# Mutating a minibinder against MraZ

The target is the transcriptional regulator MraZ, from Rhodospirillales.

Target sequence: MRQPFLGTHINKIDAKGRVSVPAAFRQVLAEDAFKGVVCFPSYKVDAIEGCAMAFMTELVSSVDDYELFSDEQQALSDVIFGTSSELAWDANGRIQLPPDLLEMAGIADTAAFVGMGKTFRIWQPEALARNQAERRAQARDKGLSLRLPGARPRSDA

Starting binder: DEEFLKEVEEILERLARKMKKLMEEEKRLIESGASEEEIERVRRKKKHVQIMMNFFARAYKKVAEMMAEEQ

Nothing here is assayed: every structure and every effect on binding is a model's prediction.

## Helix 2 and the start of helix 1

Mutant 1 changes the binder's M to L at position 52 and M to Q at position 66, and the predicted consequence is stronger binding. Both lie in helix 2. L52 keeps methionine's contact with target F81 but loses V60. Q66 leaves target A88, stays against F34 and K35, and adds a hydrogen bond to the K35 backbone, which methionine's side chain cannot donate. Either mutation could be responsible. This mutant becomes the reference, the design that new mutants are built on and compared with.

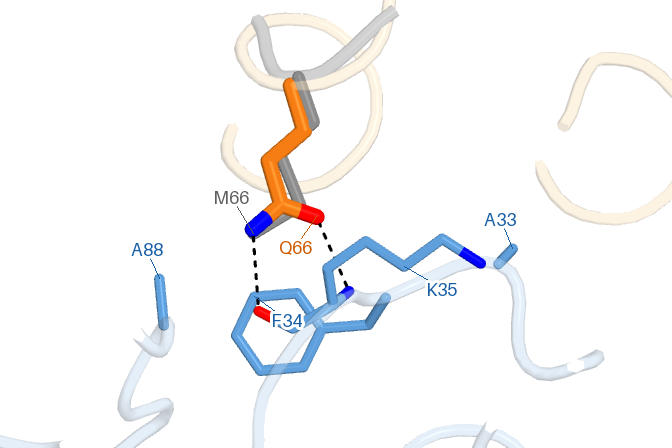
M to Q at position 66 beside target F34, K35 and A88, with the old side chain gray, the new one orange and target residues blue. In every panel, a dashed line is a polar contact in that particular model; the text counts only contacts that most of the models share.

Due to E to Q at position 7 and F to L at position 55, the modelled interaction is severely undermined. In helix 1, Q7 loses glutamate's hydrogen bond to target T57. In helix 2, F55 spans target M53, M56, F81, S84 and E86, whereas L55 reaches only F81, and the binder's F56 also loses contacts. Leucine is probably too small for this largely hydrophobic patch.

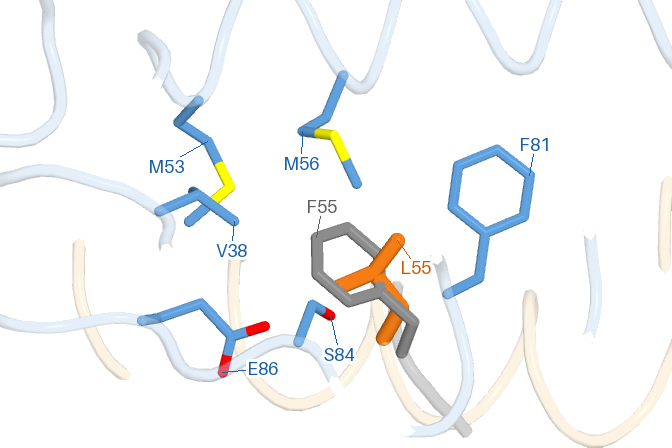
F to L at position 55, with target M53, M56, F81 and E86.

Applied to the reference, F to M at position 4 and K to H at position 45 are predicted to disfavor binding. M4 keeps the ring's contacts with target A33 and M53 but exchanges T57 for A54. Position 45 only grazes the target either way, so losing the rigid ring is the likelier cause.

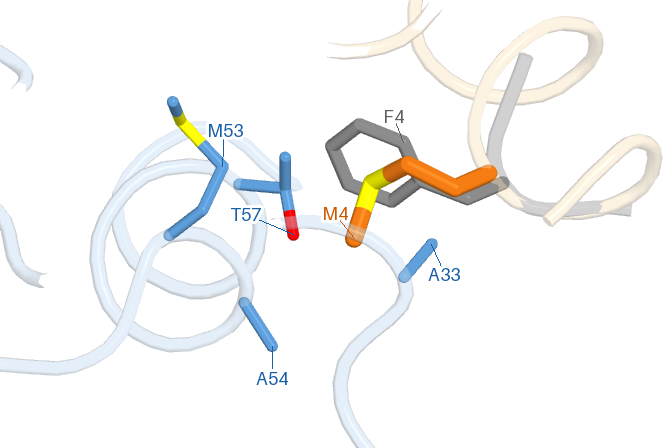
F to M at position 4, with target A33, M53, A54 and T57.

## Around target F69 and Q74

With K to I at position 18 and H to T at position 48, the binder is predicted to hold the target more firmly. K18 hardly reaches target D64, while I18 rests against D65 and F69, whose ring suits a hydrophobic partner. T48 gives up histidine's contacts with target F69 and D78 but hydrogen-bonds to Q74. The binder's R14 also gains a salt bridge to target D65 and hydrogen bonds to the backbone of V60 and V63, which may contribute. This is the new reference.

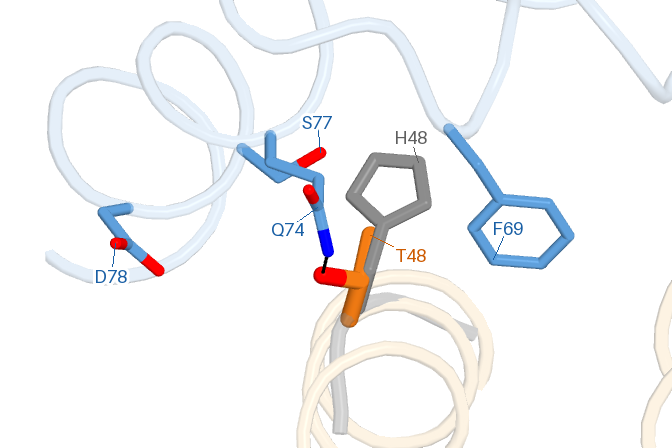
H to T at position 48, with target F69, Q74 and D78.

Incorporating E to L at position 7 and K to T at position 45 is expected to leave affinity about the same. L7 replaces the hydrogen bond to target T57 with nonpolar contact, while T45 stays on target F69 and adds a hydrogen bond to Q74. The changes may be minor or may cancel. Neither is kept.

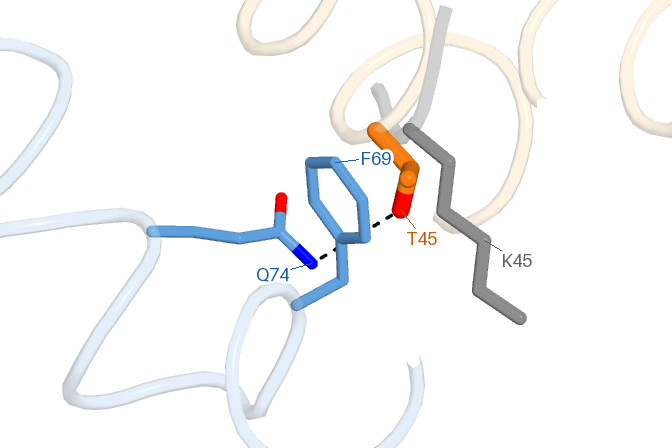
K to T at position 45, with target F69 and Q74.

## The outer reaches of the interface

The mutant with I to K at position 18 and Q to D at position 66 is predicted to bind less tightly than the reference. K18 still meets target F69 but loses D65. D66 loses hold of target F34 and K35, plausibly because aspartate is shorter and cannot donate glutamine's hydrogen bond.

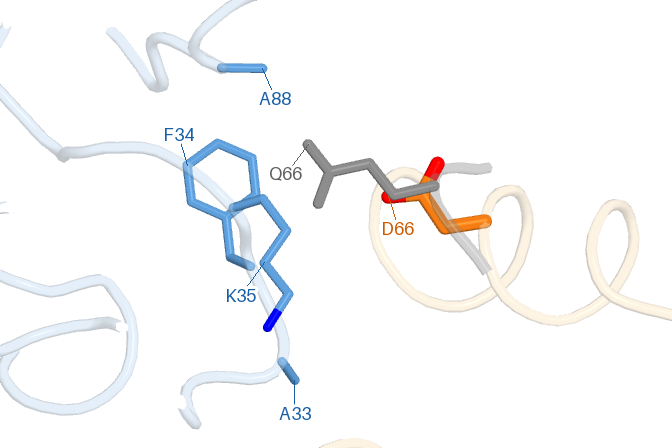
Q to D at position 66, with target F34, K35 and A88.

For R to L at position 44 and Q to A at position 66, the computed consequence is weaker binding. Both arginine and leucine merely brush target Q74, whereas A66 loses all of glutamine's lasting contacts. This points more directly to the value of reaching target F34 and K35.

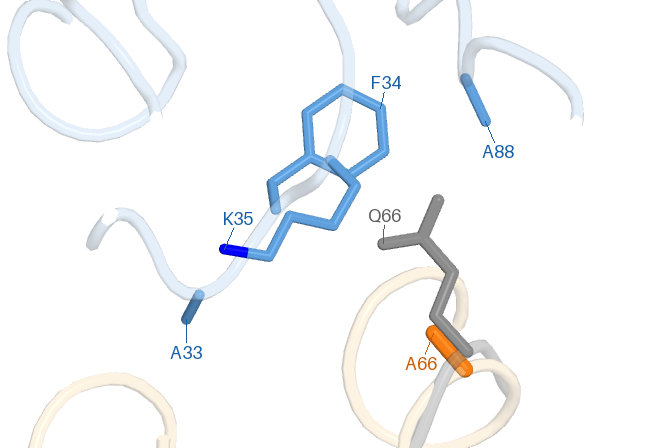
Q to A at position 66, with target F34, K35 and A88.

Due to R to Q at position 14 and K to Y at position 45, the predicted interaction is undermined. Shorter and uncharged, Q14 loses the salt bridge to target D65 and the backbone bonds to V60 and V63. Y45 adds contact with target Q74, but the binder's T48 loses its hydrogen bond there. The missing arginine probably matters most.

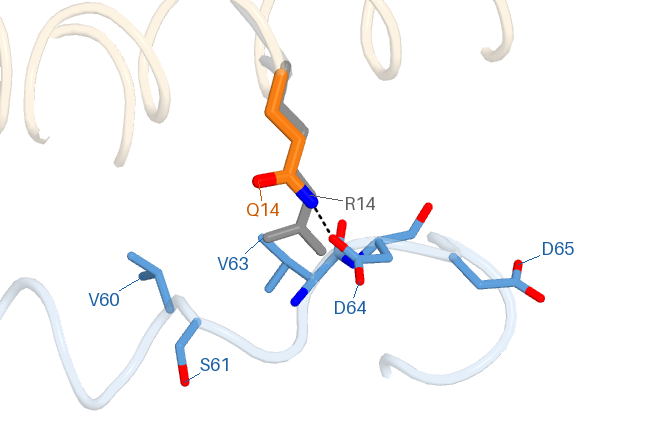
R to Q at position 14, with target V60, V63, D64 and D65.

Applied together, D to S at position 1, V to I at position 8 and E to R at position 13 favor binding in the model. The contacts do not explain why: before and after, position 1 only skims target A33, position 8 skims T57, and position 13 has no lasting partner. The binder's F4 gains target A54, while its V63 loses A33. All three mutations enter the reference.

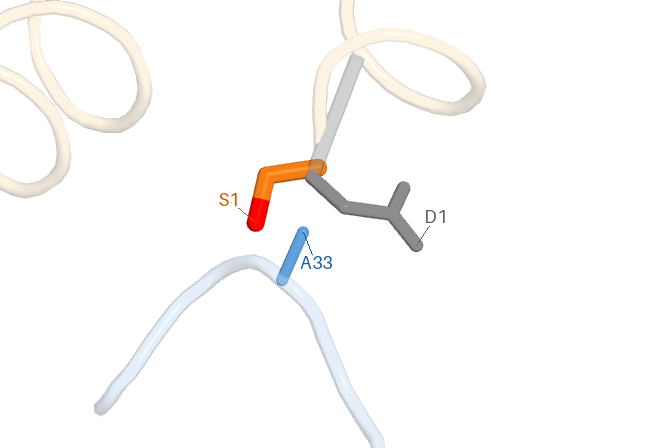
D to S at position 1, with target A33.

## Contacts along both helices

With T to Y at position 48 and K to M at position 62, the binder is expected to hold the target about as firmly. Y48 trades threonine's hydrogen bonds to target Q74 and D78 for one to the L68 backbone, and lies across L68, F69, Q74 and S77. M62 keeps target F34 and E86 but loses lysine's bond to the E86 backbone. Binder I51 and L52 also lose contacts, perhaps offsetting the ring's wider reach. The reference stands.

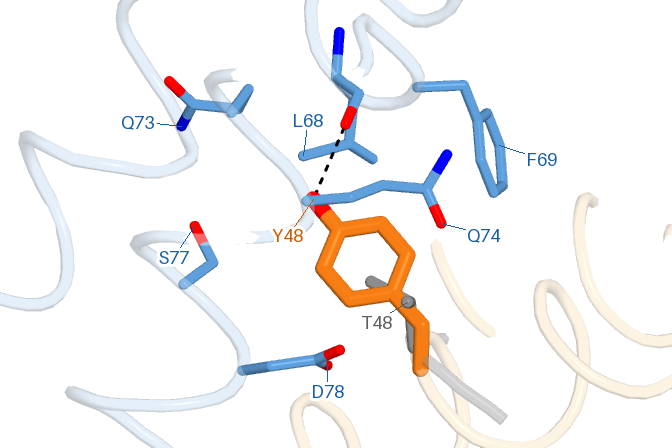
T to Y at position 48, with target L68, F69, Q74, S77 and D78.

Incorporating I to L at position 11 and K to N at position 62 makes little difference to predicted affinity. L11 keeps target T57 and adds S61. The shorter N62 retains target F34 but loses E86, suggesting that lysine's bond there is dispensable. The reference is unchanged.

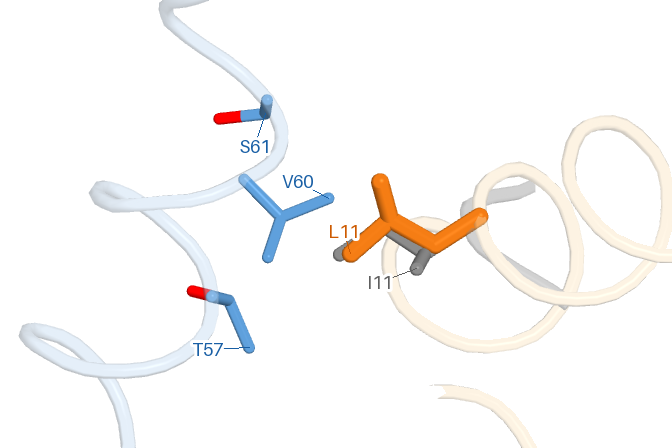
I to L at position 11, with target T57, V60 and S61.

The mutant with E to F at position 7 and R to Y at position 58 is predicted to bind far less tightly, and it docks differently. F7 leaves target T57 for E72, A75, L76 and V79. Y58 cannot form arginine's salt bridge to target E86 and ends up near F40, P41 and D100. That bridge may help set the binder's orientation.

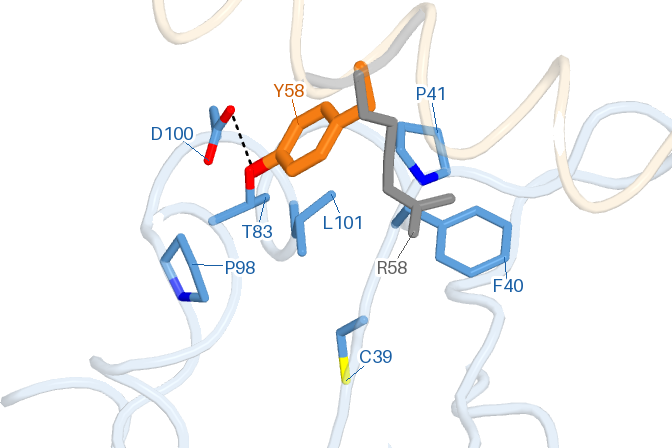
R to Y at position 58 near target F40, P41, D100 and L101, with the old binder laid onto the new pose.

For I to L at position 11 and V to I at position 49, the predicted consequence is preserved binding. L11 again adds target S61 while binder E7 loses its bond to T57. I49 touches target F69 just as valine does. Both sites seem to tolerate similar aliphatic side chains, and neither mutation is kept.

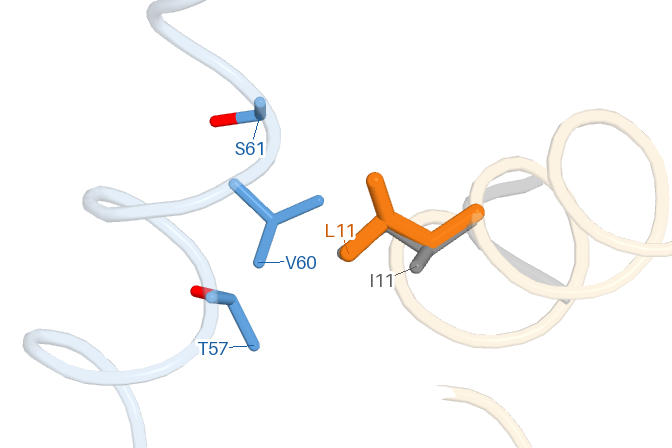
I to L at position 11, with target T57, V60 and S61.

## The central patch and its flanks

Due to R to Q at position 14, T to S at position 48 and F to E at position 55, the computed interaction is severely undermined. No reliable placement emerges, so the new contacts are unknown. Beyond losing the arginine, this mutant replaces the ring that meets target V38, M53, M56 and F81 with a carboxylate, which would be costly to bury and could repel target E86.

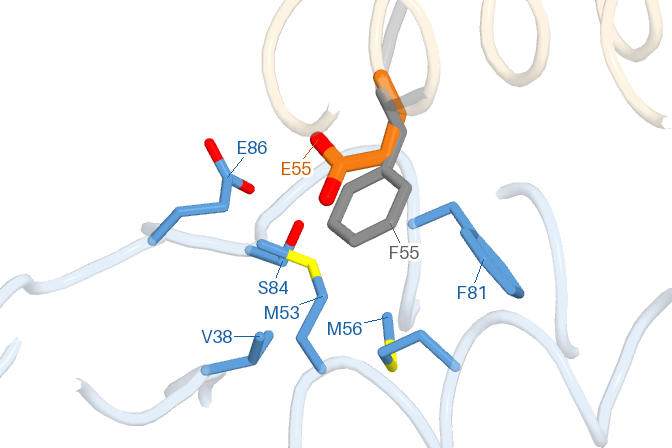
F to E at position 55 near target M53, M56, F81 and E86, with the mutant laid onto the earlier design's pose.

Applied to the reference, R to L at position 14 and R to H at position 58 are predicted to disfavor binding strongly. L14 offers only nonpolar contact with target V63, and H58 reduces the salt bridge with target E86 to a hydrogen bond. The binder shifts, and its I18 and K45 leave target F69, suggesting that the arginines together hold it in register.

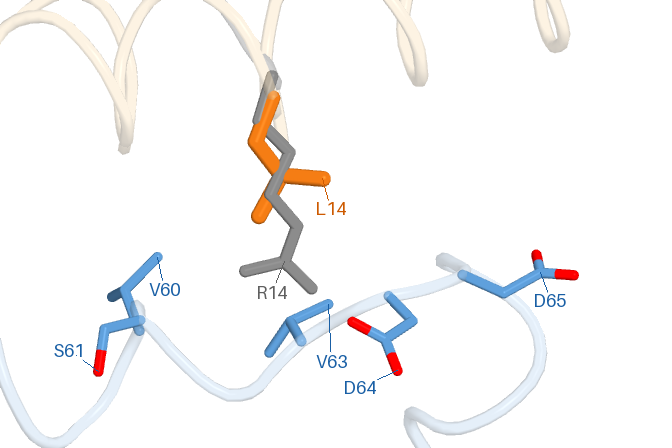
R to L at position 14, with target V60, V63, D64 and D65.

With L to R at position 22, V to F at position 49 and R to Y at position 58, the modelled binder holds the target far less firmly and sits differently. L22 and V49 lie by target F69, but R22 pairs with target E67 and F49 meets V63. Y58 again leaves target E86 for F40, P41 and D100. Both mutants with Y58 relocate, which implicates it without isolating it.

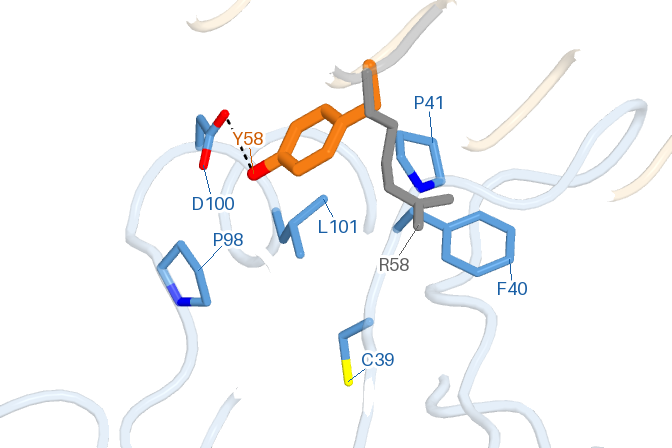
R to Y at position 58 near target F40, P41, D100 and L101, with the old binder laid onto the new pose.

Incorporating R to Y at position 14, F to L at position 55 and F to Y at position 56 is expected to reduce affinity greatly. The model cannot place this binder with confidence. Besides removing the arginine and the F55 ring, the mutations add a hydroxyl where F56 nestles among target M56, T57, V60 and F81. Their separate costs are unknown.

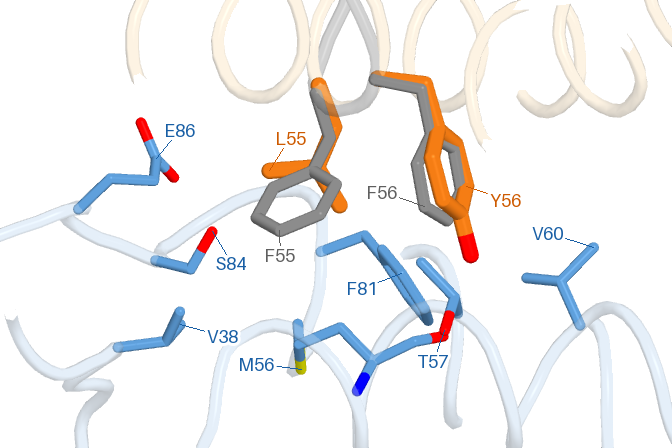
F to L at position 55 and F to Y at position 56 near target M56, V60 and F81, with the mutant laid onto the earlier design's pose.

The mutant with L to I at position 15 and F to Y at position 55 is predicted to bind about as tightly as the reference, which stays. Position 15 has no lasting target partner either way. Y55 loses target V38, M53 and S84 but keeps M56, F81 and E86. Compared with leucine and glutamate, this suggests that an aromatic ring is what matters.

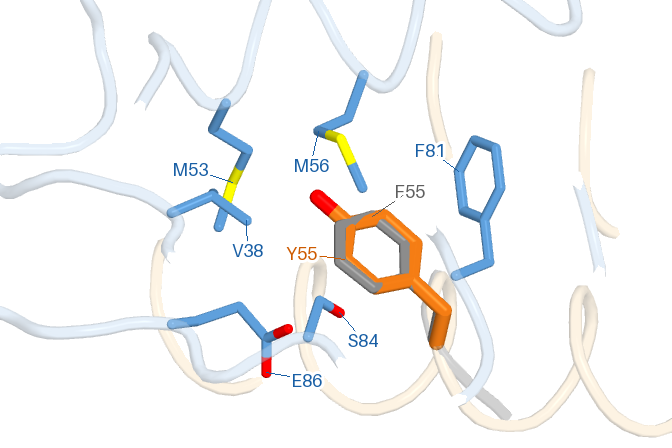
F to Y at position 55, with target V38, M53, M56, F81, S84 and E86.

For R to G at position 14 and Q to H at position 66, the predicted consequence is much weaker binding. Glycine removes arginine's polar bonds and may loosen helix 1, and binder I18 and K45 again leave target F69. H66 touches target K35 but loses F34 and the backbone hydrogen bond.

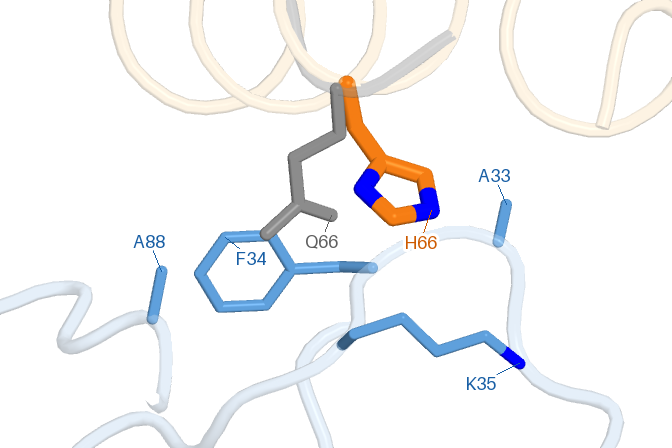
Q to H at position 66, with target F34, K35 and A88.

## What MraZ asks of a binder

The best design is mutant 9, which carries S1, I8, R13, I18, T48, L52 and Q66. Its interface is modelled confidently, and its predicted binding is far better than the starting binder's.

Final sequence: SEEFLKEIEEILRRLARIMKKLMEEEKRLIESGASEEEIERVRRKKKTVQILMNFFARAYKKVAEQMAEEQ

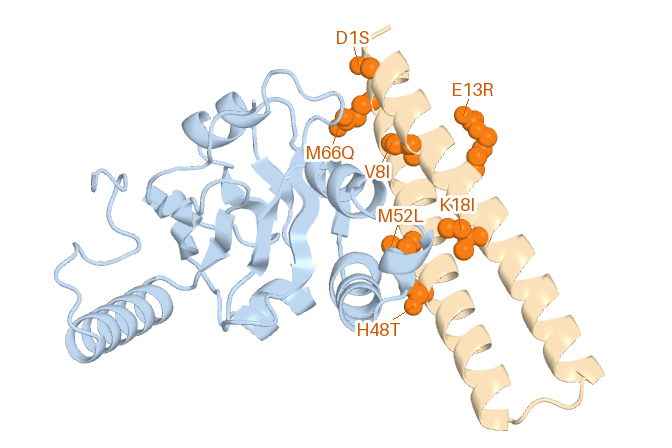
The final complex, with the target pale blue, the binder pale orange and side chains that differ from the start as orange spheres.

The predictions favor a hydrophobic center: an aromatic ring at binder position 55, with F56, I51 and L52 around target F81, and F4 against target A33, M53 and T57. On the flanks they favor R14 for target D65 and the nearby backbone, R58 for target E86, Q66 for the backbone of target K35, and I18 against target F69. Binder positions 11, 48, 49 and 62 appear more forgiving.

The mutations to avoid, judging from mutants that all combine several changes, are those that replace R14 or R58, put leucine or an acid at position 55, or shorten Q66. Extra contacts alone do not promise better predicted binding, especially when the binder moves to make them.